# A helical minibinder against 2,4-dihydroxyhept-2-ene-1,7-dioic acid aldolase

An arginine stands out on the target's surface, ringed by both hydrophobic and acidic side chains of the starting binder. It belongs to a mostly helical site, rich in lysine and histidine, on 2,4-dihydroxyhept-2-ene-1,7-dioic acid aldolase from Pseudomonadota. The sequence used may be a single domain of that protein.

Target sequence: MTTQTLTATSIANIRTEKARGYLIQLCKHFAHKIDATFADNKGRIAFGAGVCELNAEDENILIAQVSTANETQLTTLEDVVERHLKRFALKEELSVQWVRD

The starting design, a 93-residue minibinder: GILSEEELYELIEKRLKELGIKLNKEILKKELSDNNDLVLKDPEENADFIFGIVLDSIKYKDDIDFFYDGPETSKYEEASKEIVEEIIKIAKQ

This is the structural model for those sequences.
């Protein structure tokens, strides 16, 4: 079991009518390689560098929260999550604005 | 026309093979079986989801292609987009 302190946090609130769909796609995609699960409009992806937590309880807002040990890793994880979300969004242009603590 | 689950599988397999892209057959079969009605009902509305199915069915050579932008990443994305477009085109016939 890897123990690490995840003190760098970033959150994106992404407006889309497909919030749950993207949550499921993202979790299913990464589950092929790493621990990624979803249930009850929530998802969690355990990257080696940190964790991404997803929330689609509001069907029109996808909330993505990434947490890492430092800001360099945070930038990397934000990019990984955002890149994949935008890739899946073939029919719309997602506006992703990361807000750090 | 309307595409059966088997016809969807055969189309995806054929196109990936033509491009030299390896298919994880077990994943594709499961995804199509679980989601056939969604694709058949409105493939254009569900294009994003179908794209994900195709992309996830690819047998990635390297983790760098999977997590980051590796040498094959763009090829996999473009192939998946082309396949989705073809599925939509056939569904509208």
């Amino acid at each position: 079991m890897t123990t690490q302190t995840l003190t760098a946090t970033s959150i994106a609130n992404i407006r889309t009518e497909k919030a749950r769909g993207y949550l499921i796609q993202l979790c299913k995609h990464f589950a092929h390689k790493i621990d990624a699960t979803f249930a009850d409009n929530k998802g969690r992806i355990a990257f080696g560098a940190g964790v991404c937590e997803l929330n689609a309880e509001d069907e029109n807002i996808l909330i993505a929260q990434v947490s890492t040990a430092n800001e360099t890793q945070l930038t990397t994880l934000e990019d990984v999550v955002e890149r994949h979300l935008k890739r899946f969004a073939l029919k719309e242009e997602l506006s992703v604005q990361w807000v750090r603590d | 026309g309307i595409l059966s689950e088997e016809e969807l599988y055969e189309l995806i397999e054929k196109r990936l093979k033509e491009l030299g892209i390896k298919l994880n057959k077990e994943i594709l079969k499961k995804e199509l079986s679980d989601n056939n009605d969604l694709v058949l009902k409105d493939p254009e509305e569900n294009a994003d989801f179908i794209f994900g199915i195709v992309l996830d069915s690819i047998k990635y050579k390297d983790d760098i292609d999977f997590f980051y932008d590796g040498p094959e990443t763009s090829k996999y994305e473009e192939a998946s987009k082309e396949i989705v477009e073809e599925i939509i085109k056939i569904a509208k016939q």

All structures and binding outcomes here come from computation, and none has been measured. Each mutant is made from the working design, the best so far, and is compared with it.

## Around the target's Arg87 and Leu90

K81L, in binder helix 5, is predicted to be harmless, with the mutant ranking about level with the starting design. Lysine and leucine both rest against the target's Leu90, which suggests that this contact needs only a stretch of hydrocarbon. Elsewhere, binder Asp48 loses its hydrogen bond to the target's Tyr22 and its packing against Phe88 and Ala89, at no evident cost. The mutation is not kept.

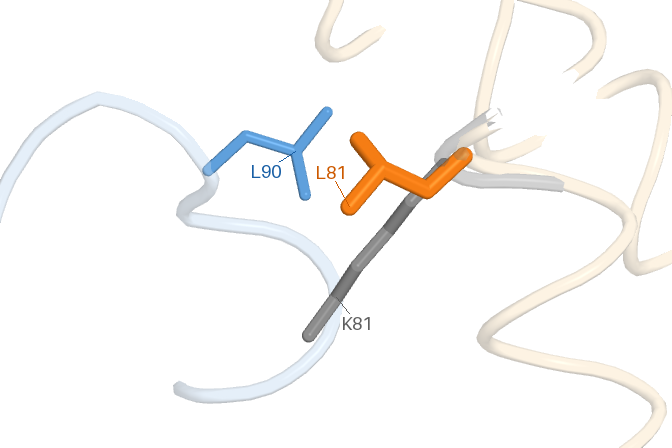
K81L beside the target's Leu90, with the old side chain in gray, the new one in orange and target residues in blue. Each close-up shows one of several predicted models, with close polar atoms joined by dashes; the discussion ignores those that don't recur across predictions.

With F51L and F67Q together, predicted affinity falls sharply, and the mutant cannot be placed reliably on the target. In the working design, Phe51 of helix 3 lies against the target's Arg87, Phe88 and Leu90, while Phe67 of helix 4 covers the target's Phe30, Lys33 and Ile34. Leucine offers less surface than a ring, and glutamine brings a polar amide to a largely hydrophobic patch. Either change could be responsible, and both are dropped.

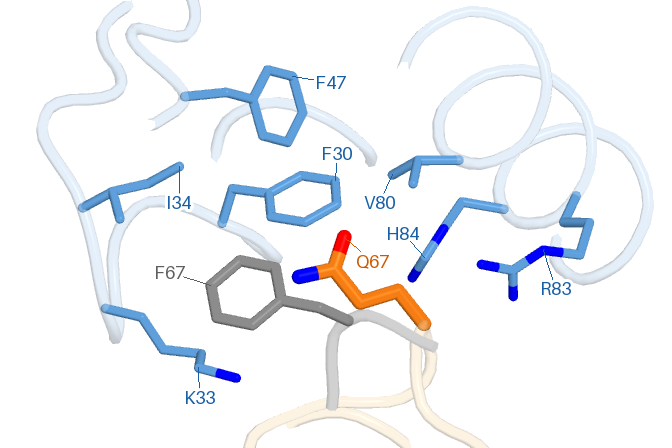
F67Q, with target residues including Phe30, Lys33, Ile34 and Phe47.

The D56E and E77Y mutant ranks far worse and has no dependable binding position. Binder Asp56, in helix 3, normally hydrogen-bonds to the target's His29 and touches His32, and an extra methylene may misplace its carboxylate. Binder Glu77, in helix 5, forms a salt bridge with the target's Arg87 that tyrosine cannot make. The working design stays as it is.

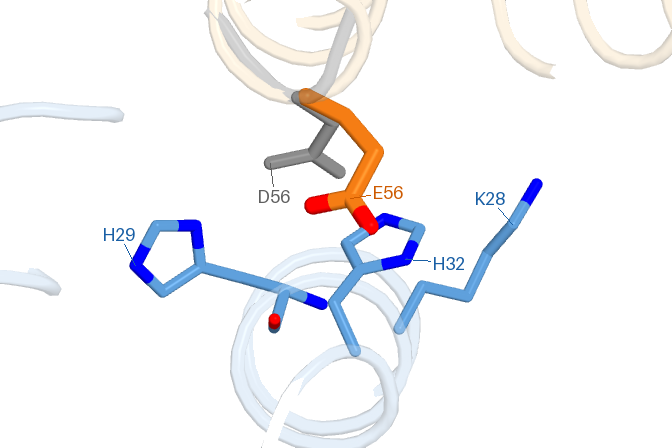
D56E laid onto the working design's pose, near the target's Lys28, His29 and His32.

Pairing F49E with E77Y is also predicted to be very harmful, and the modelled complex is again uncertain. F49E replaces a helix 3 ring that leans on the target's Gln25 with a charged group. E77Y is common to this mutant and the previous one, so the Arg87 salt bridge is a natural suspect, but the mutation is never tested alone. Neither change is retained.

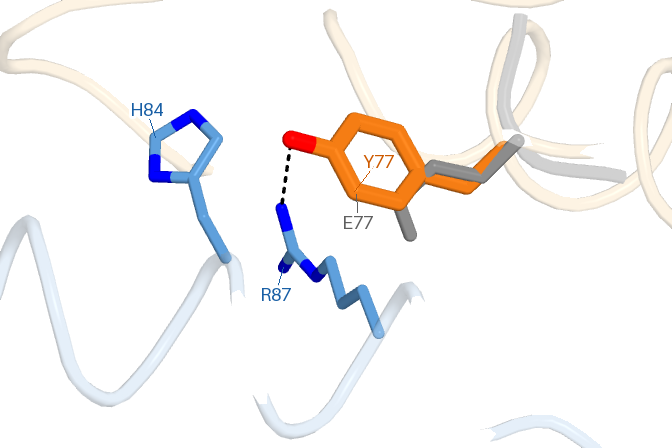
E77Y next to the target's His84 and Arg87.

## The binder's N-terminus and the target's histidine patch

I2K leaves predicted affinity essentially unchanged. Position 2 lies in the binder's N-terminal loop, where neither isoleucine nor lysine makes lasting contact with the target. Binder Asp48 lets go of the target's Phe88 and the Lys91 backbone, and binder Phe49 leaves the target's Gln25, shifts that this remote mutation does not readily explain. The starting sequence remains the working design.

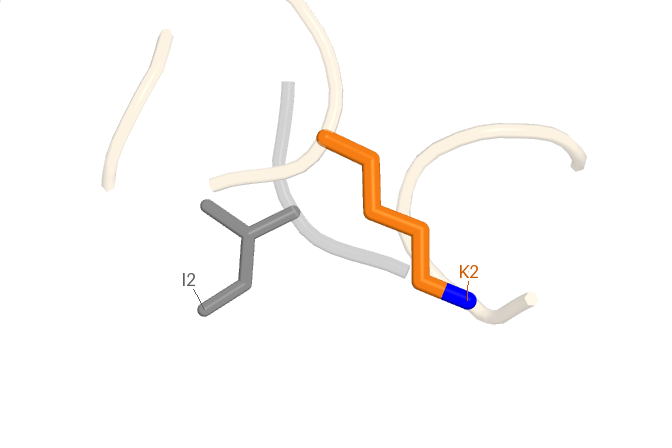
I2K, with no target residue near enough to be drawn.

D56M ranks better and becomes the working design. Methionine gives up the aspartate's hydrogen bond to the target's His29 and instead lies along Lys28 and His29. A long, flexible, nonpolar side chain plausibly suits the hydrocarbon stem of a lysine and the face of a histidine ring. Binder Tyr68 also gains contact with the target's Thr76, while binder Asp48 sheds the same contacts it lost with K81L.

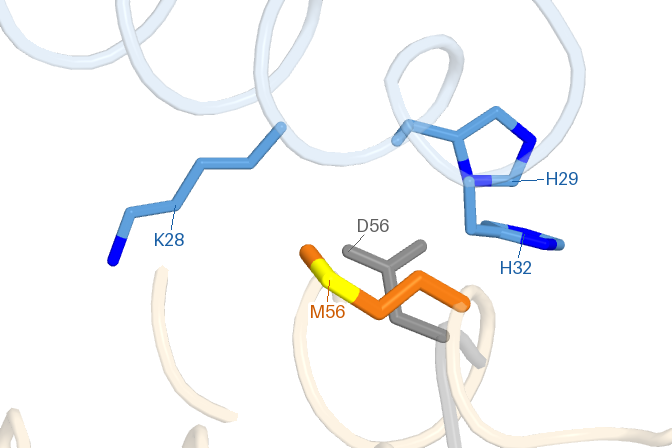
D56M among the target's Lys28, His29 and His32.

The mutant carrying N35A and M56D ranks about the same as the new working design. Asn35, in binder helix 2, only grazes the target's Lys28, and alanine has no persistent contact. The restored Asp56 recovers its hydrogen bond to the target's His29 and its packing on His29 and His32. Undoing D56M might be expected to cost something, so either alanine compensates, perhaps by favoring the helix, or methionine's advantage is modest. The working design keeps Asn35 and Met56.

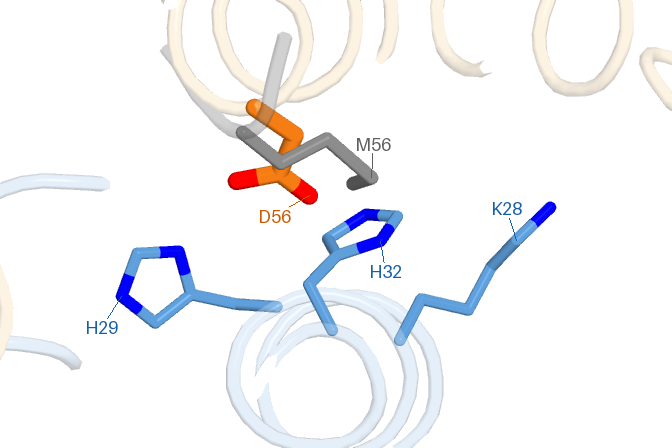
M56D with the target's Lys28, His29 and His32.

F66I makes predicted affinity fall steeply, leaving no credible docked arrangement. Phe66, in binder helix 4, nestles against the target's His29, Phe30 and Lys33, and its backbone hydrogen-bonds to the target's His84. Isoleucine is hydrophobic too, so the loss probably reflects shape: a short, branched side chain cannot stand in for a broad, flat ring among these aromatic neighbors. Here a single mutation accounts for the result, and Phe66 stays.

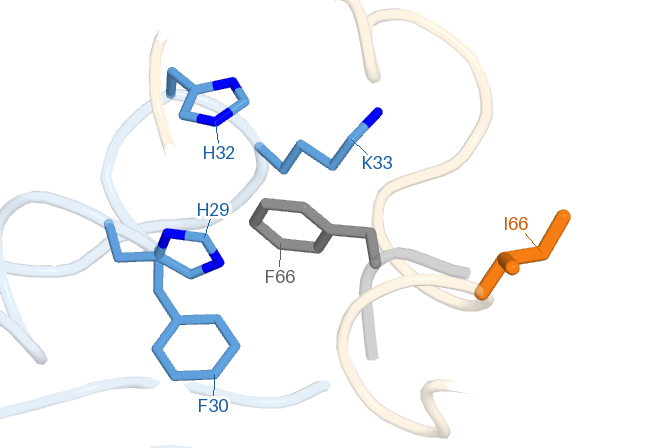
F66I laid onto the working design's pose, facing the target's His29, Phe30, His32 and Lys33.

## Binder helices 2 and 3 and the target's lysines

E44Y with D48F, both in helix 3, ranks far worse, and the binder's placement becomes unreliable. Binder Glu44 has a backbone hydrogen bond with the target's Lys91. Binder Asp48 forms a salt bridge with the target's Lys18 and hydrogen bonds involving Gln25 and the Leu90 backbone. Bulky rings in place of these acids probably suit such a polar, positively charged corner poorly, though their separate effects are unknown. Both are discarded.

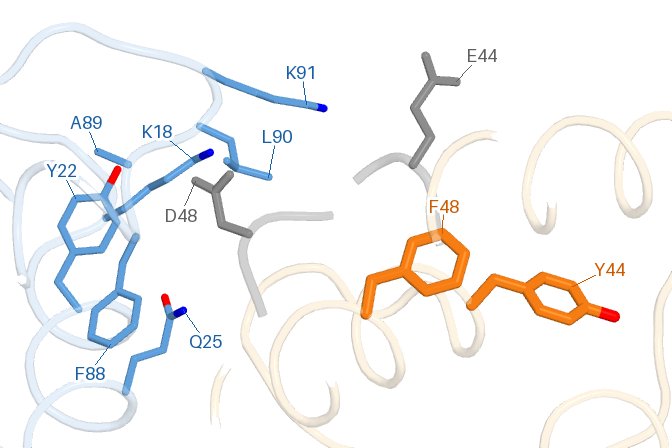
D48F and E44Y laid onto the working design's pose, with target residues including Lys18, Gln25, Leu90 and Lys91.

A large drop in predicted affinity follows E31L and E45A, with no trustworthy model of the complex. Glu31, in binder helix 2, pairs with the target's Lys28, whereas Glu45, in helix 3, merely brushes the target's Lys91. The lost salt bridge is the likelier cause, although both mutations remove negative charge opposite a basic surface. The glutamates stay.

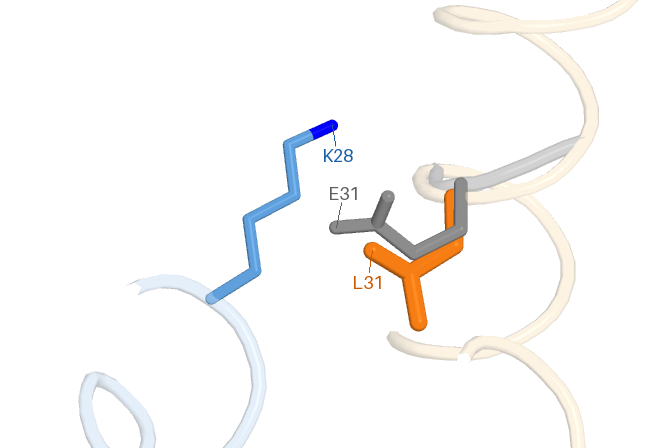
E31L laid onto the working design's pose, opposite the target's Lys28.

Predicted affinity rises with A47E and L55F, both in helix 3, and the pair is carried forward. Ala47 hardly reaches the target's Leu90 and Lys91, but glutamate packs against Lys91 and forms a salt bridge with it. Leu55 touches the target's Arg87, and the larger phenylalanine spans from Arg87 to His29, linking two target helices. Binder Glu31 adds a hydrogen bond to the target's His32, binder Phe49 meets the target's Lys28, and binder Glu44 loses its backbone bond to Lys91. Both mutations make chemical sense, and the gain cannot be divided between them.

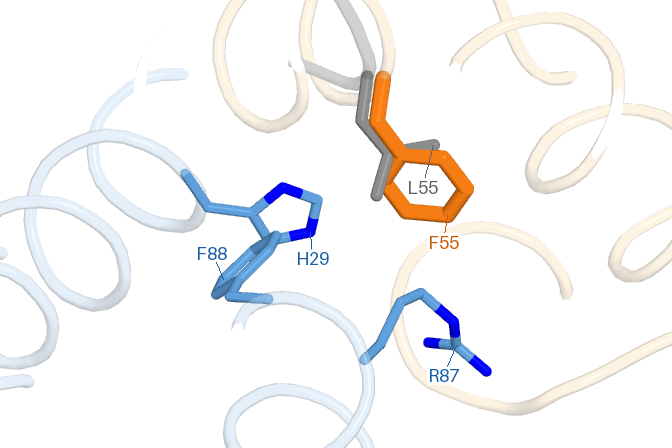
L55F among the target's His29, Arg87 and Phe88.

K41E combined with G52R ranks worse and is set aside. Position 41, in binder helix 2, has no stable target contact with either side chain. In helix 3, Gly52 sits just within reach of the target's Gln25 and Phe88, and arginine presses against both. Meanwhile binder Asp48 loses its backbone hydrogen bond to the target's Gln25, and binder Phe49 loses Lys28. Arginine may crowd the interface or bring unwelcome positive charge, though an indirect effect of K41E is not excluded.

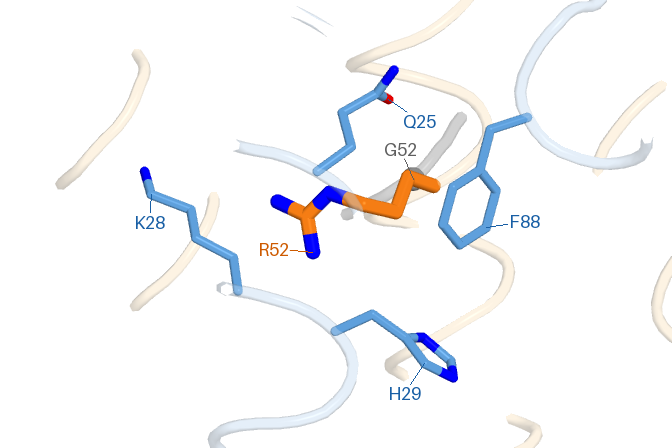
G52R with the target's Gln25, Lys28, His29 and Phe88.

## The target's His29, His32 and neighboring helix

M56T is predicted to be strongly harmful, and no convincing binding geometry emerges. In the working design, binder Met56 stretches across the target's Lys28, His29 and His32. Short length alone cannot explain the loss, since aspartate is tolerated here. Threonine may offer neither methionine's reach nor aspartate's charged hydrogen-bonding group, and its branching is unfavorable in a helix. Met56 is retained.

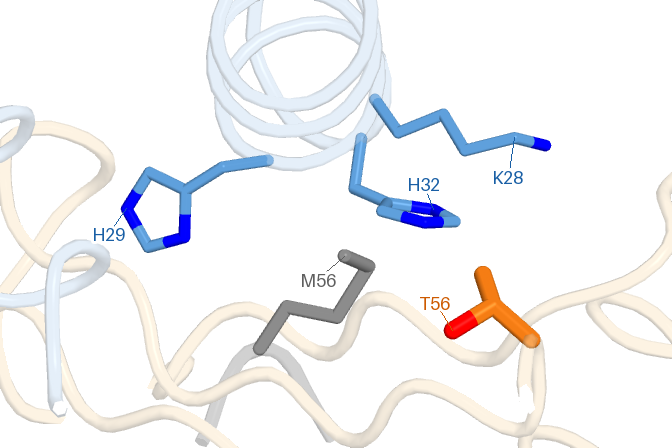
M56T laid onto the working design's pose, beside the target's Lys28, His29 and His32.

The F55H and F66I mutant ranks far worse, with no well-defined position on the target. Histidine puts a smaller, more polar ring where binder Phe55 bridges the target's His29 and Arg87, and isoleucine again removes the ring that meets the target's His29, Phe30 and Lys33. Because F66I alone has a similarly large effect, this mutant says little about histidine at position 55. Both phenylalanines remain.

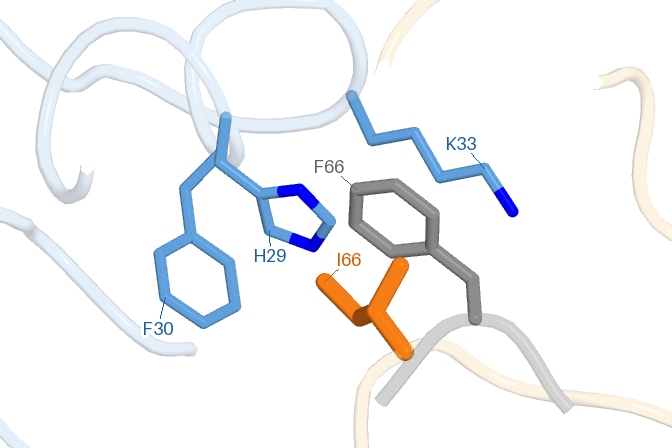
F66I near the target's His29, Phe30 and Lys33.

For I27N and E31Y, both in helix 2, predicted affinity falls a long way and the docking is too uncertain to interpret. Binder Ile27 provides a nonpolar contact with the target's His32, for which asparagine is a poor substitute. Tyrosine cannot reproduce binder Glu31's salt bridge to the target's Lys28, and may also forfeit its hydrogen bond to His32. Both mutants lacking Glu31 fare badly, but each carries a second mutation. This pair is not adopted.

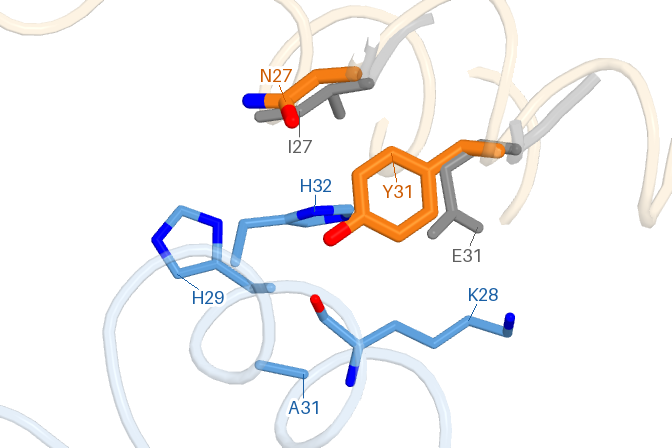
E31Y and I27N laid onto the working design's pose, with the target's Lys28, His29, Ala31 and His32.

Together, F51V and F55I are predicted to be very harmful, although this mutant still yields a readable interface. Binder Val51 keeps the target's Leu90 but loses Arg87 and Phe88, and binder Ile55 keeps Arg87 but no longer reaches His29. Binder Tyr60 moves against the target's His29, while binder Glu31 loses its bond to His32 and binder Phe49 its contact with Lys28. The smaller, branched side chains appear to leave the center of the interface underfilled, and neither is kept.

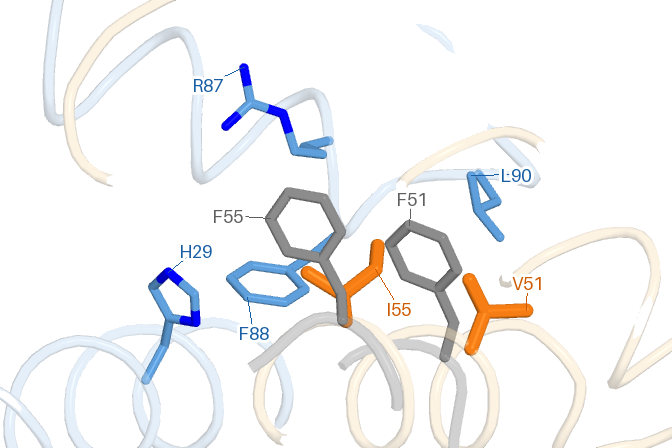
F55I and F51V opposite the target's His29, Arg87, Phe88 and Leu90.

I27F with Y68F ranks better and becomes the working design. In helix 2, Phe27 meets the target's His32 as isoleucine does, perhaps with better ring-to-ring packing. In helix 4, Phe68 keeps tyrosine's contacts with the target's Thr76 and Val80, so the hydroxyl seems dispensable. Packing is gained between binder Glu31 and target Lys28, binder Asp48 and target Lys91, and binder Met56 and target Gln25. Glu31 loses its hydrogen bond to the target's His32, and both Asp48 and Phe49 part from the target's Gln25. The mutated positions keep the same partners, so the contacts do not clearly explain the gain or assign it to either mutation.

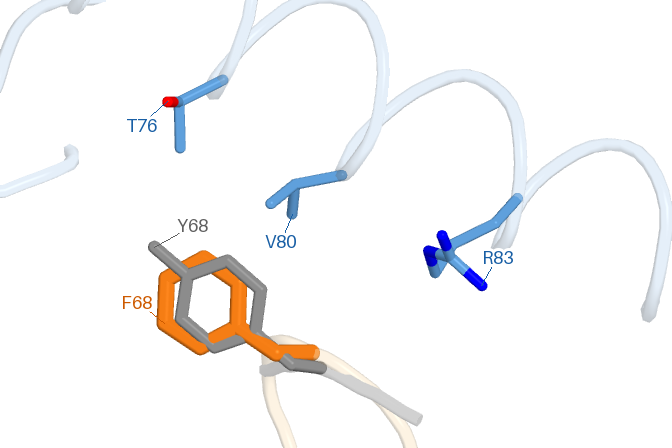
Y68F beside the target's Thr76, Val80 and Arg83.

## What this target wants from a binder

The best design overall carries I27F, A47E, L55F, D56M and Y68F. It ranks far better than the starting design, and its interface is predicted with confidence.

Final sequence: GILSEEELYELIEKRLKELGIKLNKEFLKKELSDNNDLVLKDPEENEDFIFGIVFMSIKYKDDIDFFFDGPETSKYEEASKEIVEEIIKIAKQ

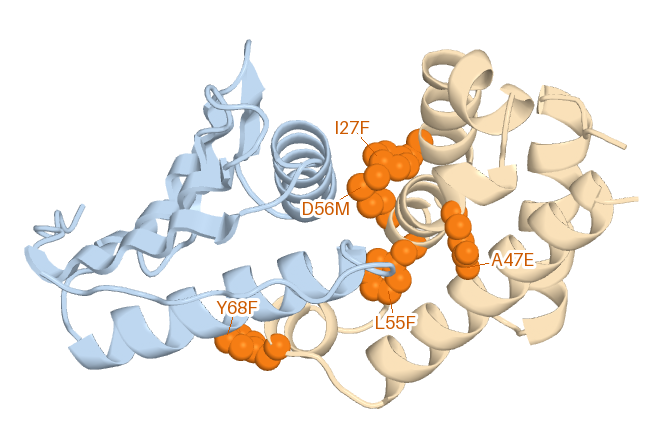
The whole final complex, with the target in pale blue, the binder in pale orange and the side chains that differ from the start as orange spheres.

The predictions favor an aromatic center. Binder Phe66, against the target's His29, Phe30 and Lys33, has the clearest support. Beside it, binder Phe67 covers the target's Phe30, Lys33, Ile34 and Phe47, while binder Phe51 and Phe55 meet the surface around Arg87. Phenylalanine also suits binder position 27, on the target's His32, and position 68, on Thr76 and Val80, although these were changed only together. At binder position 56, methionine is favored, aspartate is tolerated and threonine is strongly disfavored.

Around that center, the predictions favor acids facing the target's basic residues. Binder Glu31 pairs with Lys28, Glu47 with Lys91, Asp48 with Lys18, Asp63 with Lys33, Asp69 with Arg83 and Arg87, and Glu77 with Arg87. The evidence for these comes from paired mutations or, for Asp63 and Asp69, from the modelled structure alone.

The changes to avoid, on these predictions, are shrinking the central rings to branched or polar side chains, replacing the salt-bridging acids with neutral ones, and probably putting a bulky cation at binder position 52. Binder positions 2 and 81 accept the substitutions tried but show no predicted gain from them.